Substitutions in a minibinder against a Streptomyces ricin B lectin domain

The target was a ricin B lectin domain-containing protein from Streptomyces, possibly a single domain of it: MVNLSTGRCLDIRDGDLEQGNDVVTAPCSGSATQRWRFDTYLGVLRSAADDDFCLDSRGATDRGVGIWTCDSVHSDNGDNLRFSVGPDGTIRPDIAIETAVTPDGRHGVALRPLDGERDQRWRAGTR

The starting design was a 64-residue minibinder: MELLNIKVRKKDGEIRNYSVDLDDPGQFKAVMEALLKDEAIRGIEFSLVSDEAWDRYDELWEAL

In silico complex, binder last:
Amino acid sequence: MVNLSTGRCLDIRDGDLEQGNDVVTAPCSGSATQRWRFDTYLGVLRSAADDDFCLDSRGATDRGVGIWTCDSVHSDNGDNLRFSVGPDGTIRPDIAIETAVTPDGRHGVALRPLDGERDQRWRAGTR
Amino acid sequence: MELLNIKVRKKDGEIRNYSVDLDDPGQFKAVMEALLKDEAIRGIEFSLVSDEAWDRYDELWEAL
């Protein structure tokens, strides 16, 4: 997943596949931790490094974005793991569909209100 | 000709498929504008086979 404004990739901090770890932006390296598969049936973004881990909105717009085990999609808080991927390249969490995954600072990621800017657009598979 | 293949899954589970000719800017605009205003999209997948096709896509996008 490459950000169309910064040219950085959506990545897992330090490559650590642990529940609750942060999602960050990093220079694109081709690492499996920078590849994400959208499971359109469940609405979850699975890591190519370990498809048991999913992108996690953490249930609020002020907690950053992380990873959690995808099986939690079936829990009472399963909507924390659900996203919509739009034709504009936005990644929008079900918990706040008017927001999108956005770079925040040098390495961070936040859920910010949709603003139509290029830094809210992501593309897979084309670098 | 380069065809943009678009697979859309709606939040209710419906799947819709589109093929858009990248040499037809009017078709591209009509399809993309309809998709951009559709608030019931769960996910969307674009299929293009080359970097040149993606360059053409980007030109059409900037003209929206």

All structures and binding outcomes described here were predicted by computation, and none was measured in an experiment.

The site centred on a target strand, Phe83 to Gly86, and the loop residues Pro87 and Asp88 that followed it. The binder's third strand paired with target Val85, while its first helix lay against Pro87. The target's Phe38, Thr40 and Asp94 met the binder's strands, and its Arg118, Arg121 and Arg123 faced the binder's second helix. Each design was made from the best one so far, called the parent sequence.

1. With Arg42 to Glu and Phe46 to Trp, both in the third strand, the binder was predicted to bind far worse. Arg42 had formed a salt bridge with target Asp94, and Phe46 had rested on target Pro87. The variant could not be placed reliably. Putting an acid beside Asp94 was a plausible cause, but this design did not separate the two substitutions.

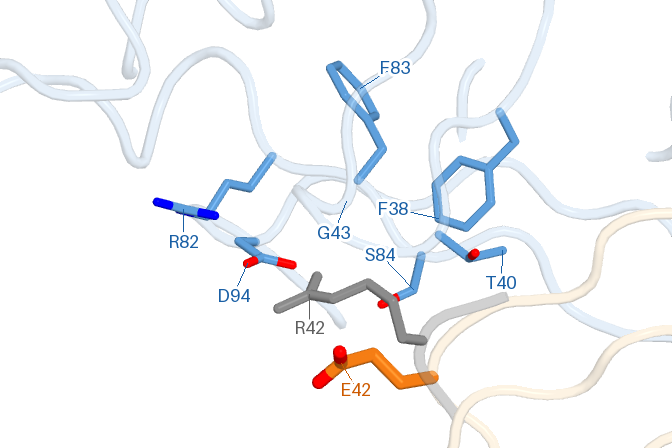
Arg42 to Glu near target Phe38, Ser84 and Asp94, with the old side chain gray, the new one orange and target residues blue. Throughout, dashed lines are the polar contacts of just the one model drawn; the text goes by what most predictions agree on, which may be fewer bonds.

2. Gly43 to Ile in the third strand and Val49 to Ser in a loop left a much weaker predicted binder, with no dependable bound arrangement. Binder Gly43 had only grazed target Phe38, Thr40 and Val85, and Val49 had made no lasting contact. A branched side chain may have been too bulky for the space beside the glycine, although the loop substitution could also have mattered.

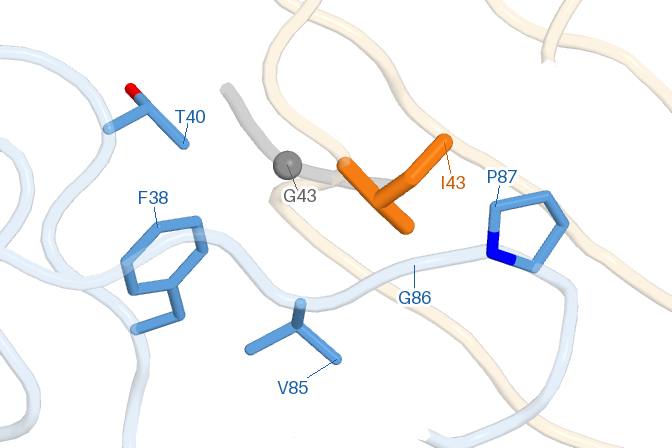
Binder Gly43 to Ile, with target Phe38, Thr40 and Val85.

3. The binder carrying Trp61 to Tyr, in the second helix, outperformed the parent sequence in predicted binding. Tryptophan had touched target Pro87, Asp88 and Arg121, whereas tyrosine lay against Arg121 alone. Elsewhere, binder Ile41 gained contact with target Pro87, and binder Lys7 with target Thr40, so the smaller ring may have let the binder settle differently. Tyr61 was carried forward.

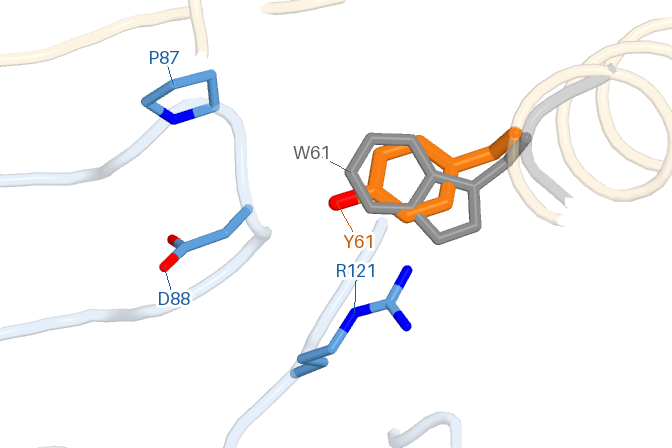
Trp61 to Tyr beside target Pro87, Asp88 and Arg121, with the old binder laid onto the new pose.

4. Taken together, Lys7 to Thr in the first strand and Glu52 to Asp and Trp54 to Gln in the second helix were a predicted setback. Thr7 still touched target Thr40, and Asp52 gave up only a faint contact with target Arg127. Trp54 had covered target Arg123, Ala124 and Gly125, while glutamine offered a hydrogen bond to the Ala124 backbone. Losing the broad ring may have outweighed that bond, though its effect was not isolated.

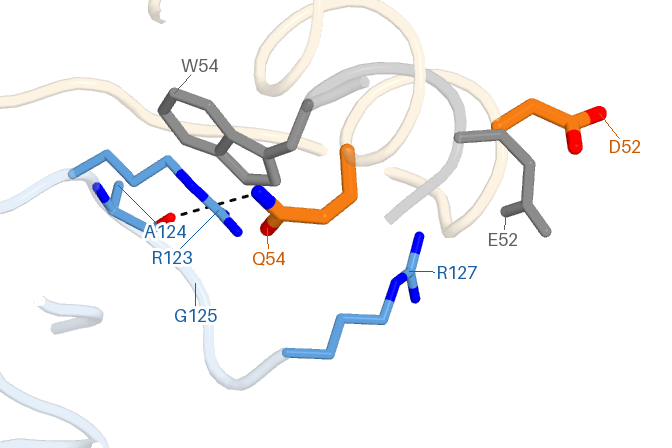
Trp54 to Gln and Glu52 to Asp, with target Arg123, Ala124 and Arg127.

5. In terms of predicted binding, Ile44 to Trp was a large step backward. This third-strand isoleucine had made a backbone hydrogen bond with target Val85 and fitted against Val85, Gly86 and Pro87. No convincing complex emerged with tryptophan, suggesting that its large ring fitted poorly where the two strands met.

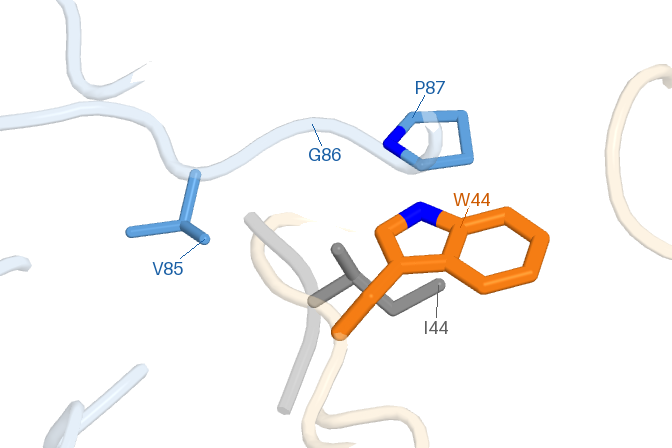
Ile44 to Trp, with target Val85, Gly86 and Pro87.

6. As far as modelled binding went, Glu62 to Asp in the second helix was about neutral. The shorter acid lost the salt bridge to target Arg118 and found no other stable partner. That bridge apparently contributed little, as is common for charge pairs exposed to water. The parent sequence kept Glu62.

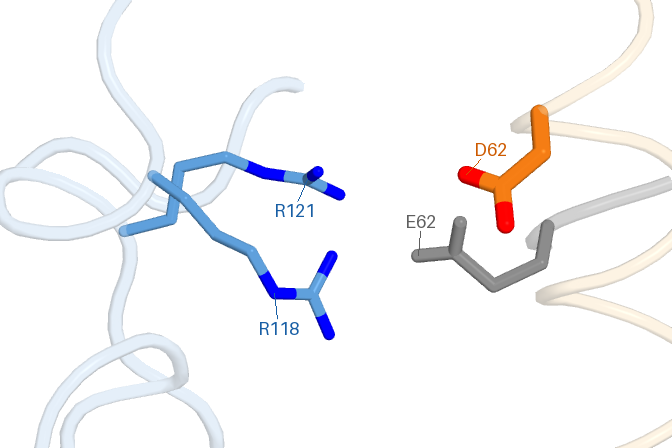
Glu62 to Asp, with target Arg118 and Arg121.

7. When Arg42 to Glu was combined with Glu52 to Arg, the binder was expected to bind far worse. Arg42 had hydrogen-bonded to target Ser84 and paired with Asp94, while Glu52 had only brushed target Arg127. The variant's position on the target was uncertain. Although Arg42 had sat near the like charge of target Arg82, an acid at this position had again accompanied a large loss.

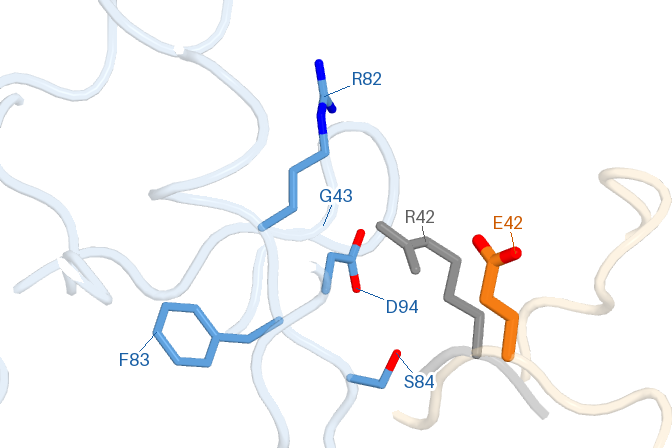
Arg42 to Glu, with target Arg82, Ser84 and Asp94.

8. Arg9 to Trp in the first strand, Ile44 to Trp, and Asp55 to Glu in the second helix produced a far weaker binder in the predictions. Trp9 stayed against target Thr40 but lost the contacts with target Tyr41, and Glu55 lost the salt bridge to target Arg127. Trp44 did lie along target Val85 to Pro87 here, but binder Phe46 came off Pro87. Since Trp44 alone had been costly in design 5, it could account for much of the loss.

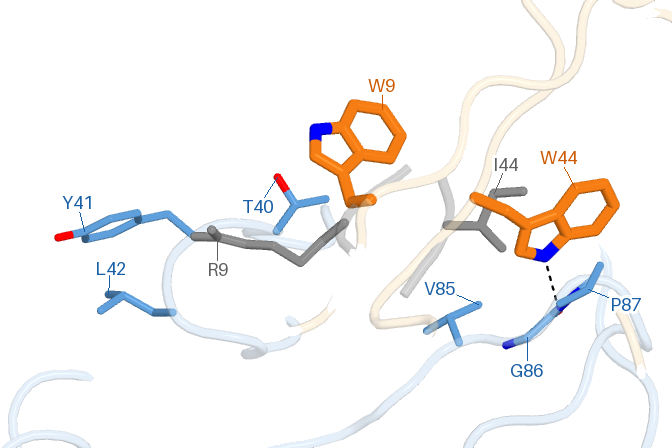
Ile44 to Trp and Arg9 to Trp, with target Thr40, Tyr41, Val85 and Pro87.

9. The design carrying Met32 to Tyr, in the first helix, fell far short of the parent sequence in computed binding. Methionine had made only glancing contact with target Pro87, and the variant had no well-defined docking position. That faint contact did not explain so large a loss. The rigid ring may have crowded the interface or disturbed the binder's own packing.

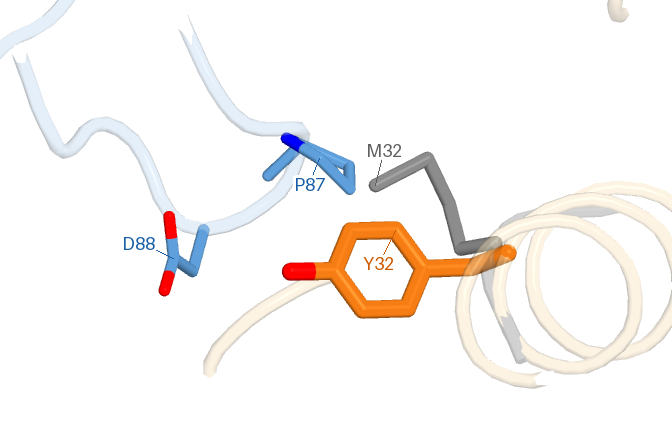
Met32 to Tyr near target Pro87 and Asp88, with the variant laid onto the earlier design's pose.

10. Pro25 to Val in the first helix and Ile44 to Val amounted to a predicted improvement. Neither residue at position 25 held the target. Val44 kept the backbone bond to target Val85 and the packing against Gly86 and Pro87, while binder Arg42 gained contact with target Phe38 and Thr40. A smaller strand residue may have seated better, or removing proline may have helped the helix. Both substitutions entered the parent sequence.

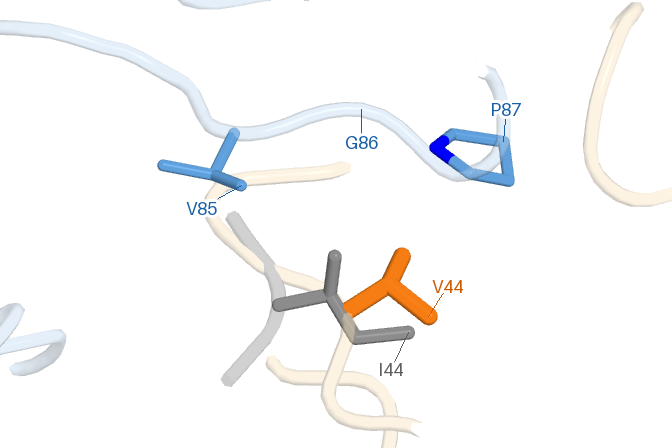
Ile44 to Val, with target Val85, Gly86 and Pro87.

11. In terms of modelled binding, Arg9 to His, Lys11 to Arg and Gly43 to Ala together improved on the parent sequence. His9 still touched target Thr40, though without the hydrogen bond. In a loop, Arg11 hydrogen-bonded to target Ser84, which lysine had scarcely reached. Ala43 set its methyl group against target Phe38, plausibly filling a small gap. No single substitution could be credited, and all three were carried forward.

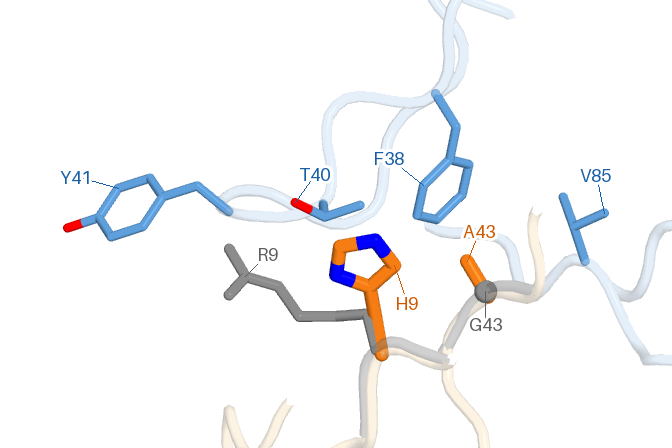
Binder Arg9 to His and Gly43 to Ala, with target Phe38, Thr40 and Val85.

12. For predicted binding, the third-strand combination of Arg42 to Lys, Ala43 to Met and Val44 to Met was strongly detrimental. Lys42 preserved arginine's hydrogen bonds and salt bridge, and Met43 reached target Val85 as well as Phe38. Met44 lost target Gly86, and binder Phe46 lost target Pro87. These modest changes hardly explained the size of the drop, although long, flexible side chains may have suited this tight stretch poorly.

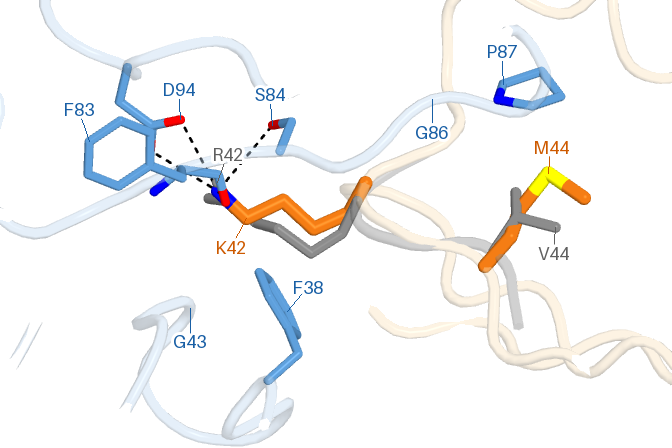
Arg42 to Lys and Val44 to Met, with target Phe38, Ser84, Pro87 and Asp94.

13. With Ala43 to Arg and Asp58 to Leu, the binder was predicted to bind far worse, and no trustworthy complex was obtained. Ala43 had sat against target Phe38, and Asp58, in the second helix, had formed a salt bridge with target Arg123. One substitution put a long, charged side chain where a methyl group had fitted, and the other removed a complementary charge. Either could have been responsible.

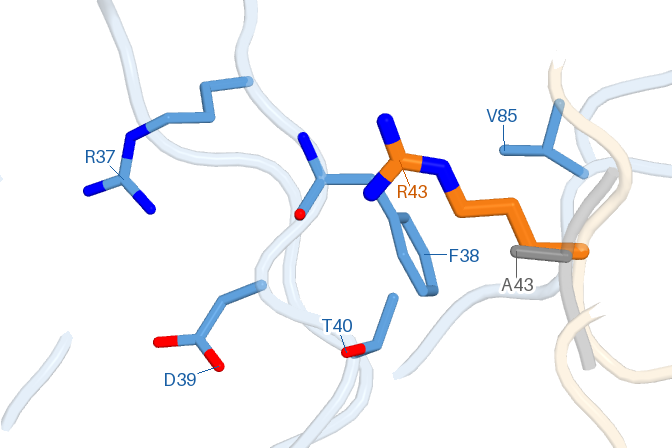
Ala43 to Arg near target Phe38, Thr40 and Val85, with the variant laid onto the earlier design's pose.

14. Arg42 to Glu on its own left a far weaker predicted binder. Glutamate retained the contact with target Phe38 and the backbone bond to Val85, but lost the hydrogen bonds to target Phe83 and Ser84 and the salt bridge to Asp94. This isolated the substitution shared by designs 1 and 7. Strand pairing apparently could not make up for losing arginine's hydrogen-bond donors and bringing a negative charge toward Asp94.

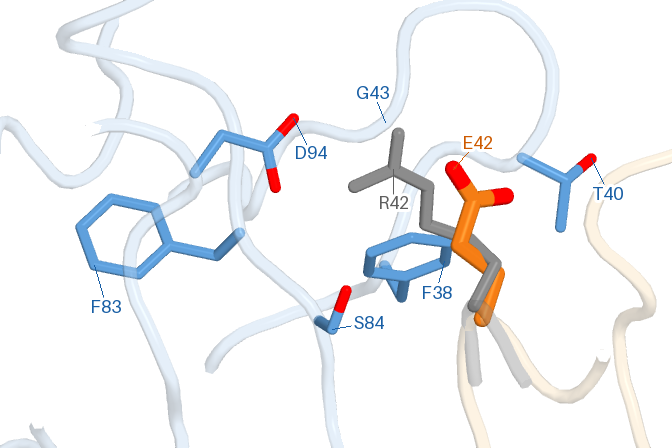
Arg42 to Glu, with target Phe38, Phe83, Ser84 and Asp94.

15. The binder carrying Ile41 to Tyr, in the loop before the third strand, underperformed the parent sequence in predicted binding. Isoleucine had touched target Pro87, and tyrosine extended over Val85 and Gly86 as well. However, the neighbouring binder Arg42 lost its hydrogen bond to target Ser84, so the ring may have gained surface at the expense of a well-placed neighbour.

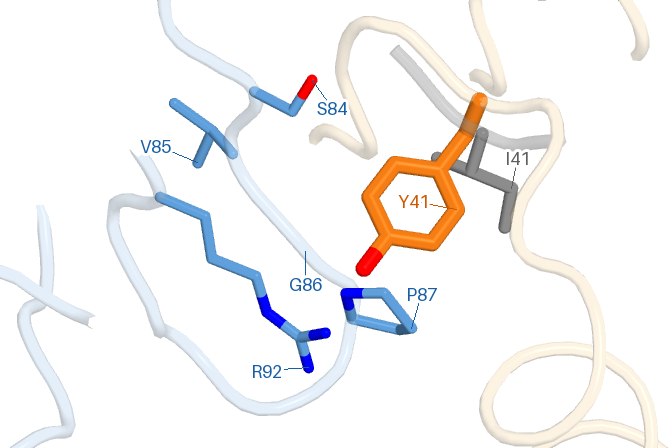
Binder Ile41 to Tyr, with target Ser84, Val85, Gly86 and Pro87.

16. Overall, Phe46 to Val with Trp54 to Lys was a computed setback. Valine hardly reached target Pro87, and binder Ile41 also lost contact with that proline. Lys54 lay against target Arg123 and Arg127, bringing a positive charge to an already positive patch. A new salt bridge from binder Asp51 to target Arg127 seemingly did not compensate, but the costs of removing the two rings could not be separated.

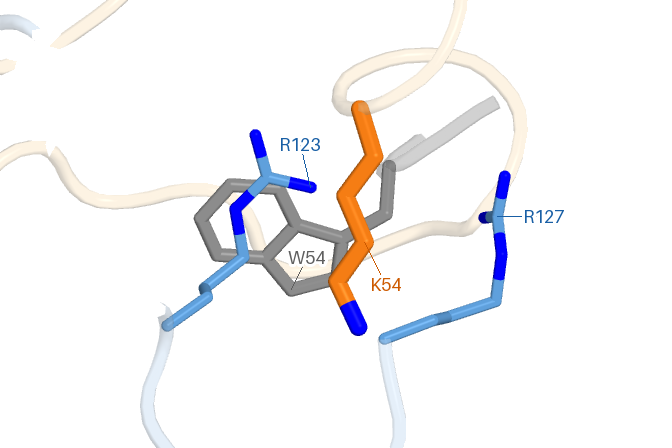
Trp54 to Lys, with target Arg123 and Arg127.

17. In terms of expected binding, Leu35 to Ser in the first helix with Val44 to Ser was a large step backward. Both original side chains had pressed against target Pro87, and Val44 had also covered Gly86. The variant found no reliable seat on the target. Small polar serines probably made a poor enclosure for the nonpolar proline ring, and may also have loosened the binder's core.

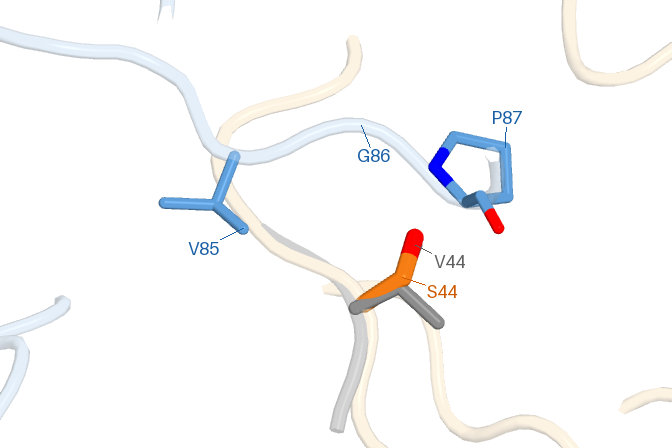
Val44 to Ser, with target Val85, Gly86 and Pro87.

18. As far as predicted binding went, Ile41 to Trp was detrimental. Where isoleucine had touched only target Pro87, tryptophan spread across target Ser84 to Pro87 and reached Arg92. No contact was lost, so the contacts did not explain the result. As with tyrosine at this position, touching more of the target brought no benefit, perhaps because the loop accommodated a large ring poorly.

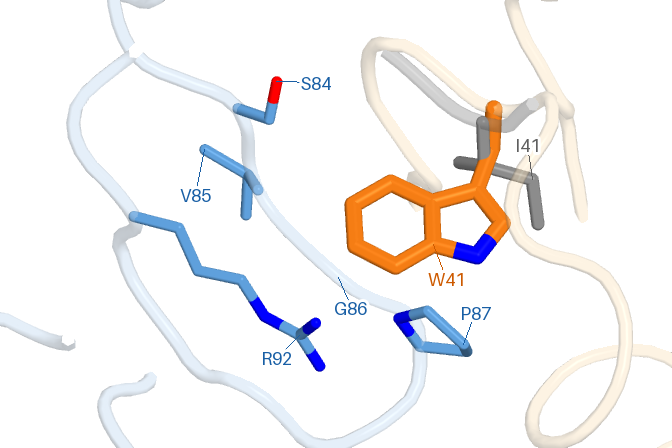
Ile41 to Trp, with target Ser84, Val85, Pro87 and Arg92.

19. When Arg42 to Glu was paired with Val44 to Ile, the binder was predicted to bind far worse. Ile44 made the same contacts as valine, although binder Phe46 slipped off target Pro87. Glu42 again lacked the polar links to target Phe83, Ser84 and Asp94. Given design 14, the charge reversal was probably enough to explain the result.

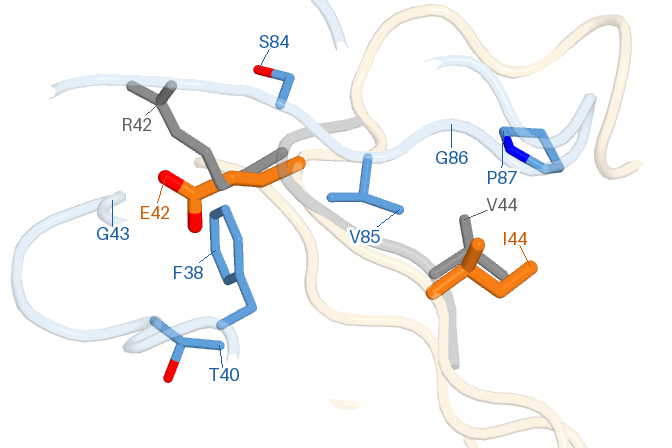
Arg42 to Glu and Val44 to Ile, with target Phe38, Ser84, Val85 and Pro87.

The best overall was design 11, which carried Arg9 to His, Lys11 to Arg, Pro25 to Val, Gly43 to Ala, Ile44 to Val and Trp61 to Tyr. It was predicted to bind far better than the starting design, and its interface was modelled with confidence.

Its sequence was: MELLNIKVHKRDGEIRNYSVDLDDVGQFKAVMEALLKDEAIRAVEFSLVSDEAWDRYDELYEAL

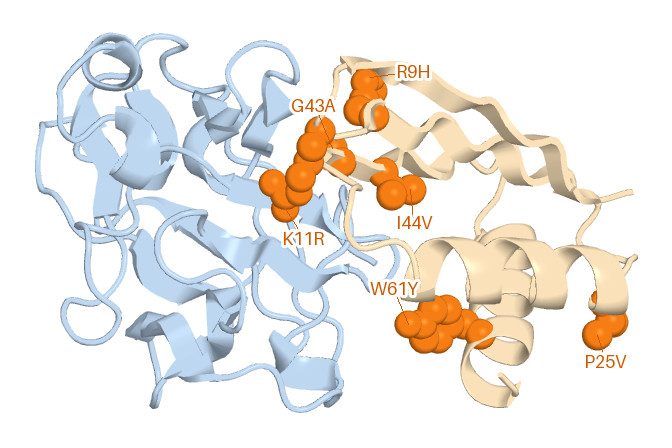
The whole final complex, with the target pale blue, the binder pale orange and side chains that differ from the start as orange spheres.

Against this target, the predictions favored a binder strand paired with target Val85 through the backbones of positions 42 and 44. The clearest side-chain preference was for arginine at binder position 42, reaching target Phe83, Ser84 and Asp94. Small nonpolar residues followed it in the best design, with Ala43 against target Phe38 and Val44 against target Gly86 and Pro87, though each arrived alongside other substitutions. Binder Leu35, Leu36, Ile41 and Phe46 completed a hydrophobic enclosure around that proline, while binder His9 and Arg11 met target Thr40 and Ser84.

Opposite the target's arginines, the predictions favored aromatic and acidic binder residues: Tyr61 against Arg121, and Trp54 and Asp58 against Arg123. The salt bridge from binder Glu62 to target Arg118 appeared dispensable. Single substitutions in the binder argued against glutamate at 42, tryptophan at 44, tyrosine at 32 and large aromatic rings at 41. Combined substitutions argued, less directly, against bulky residues at 43, serines around target Pro87 and loss of the rings at 46 and 54.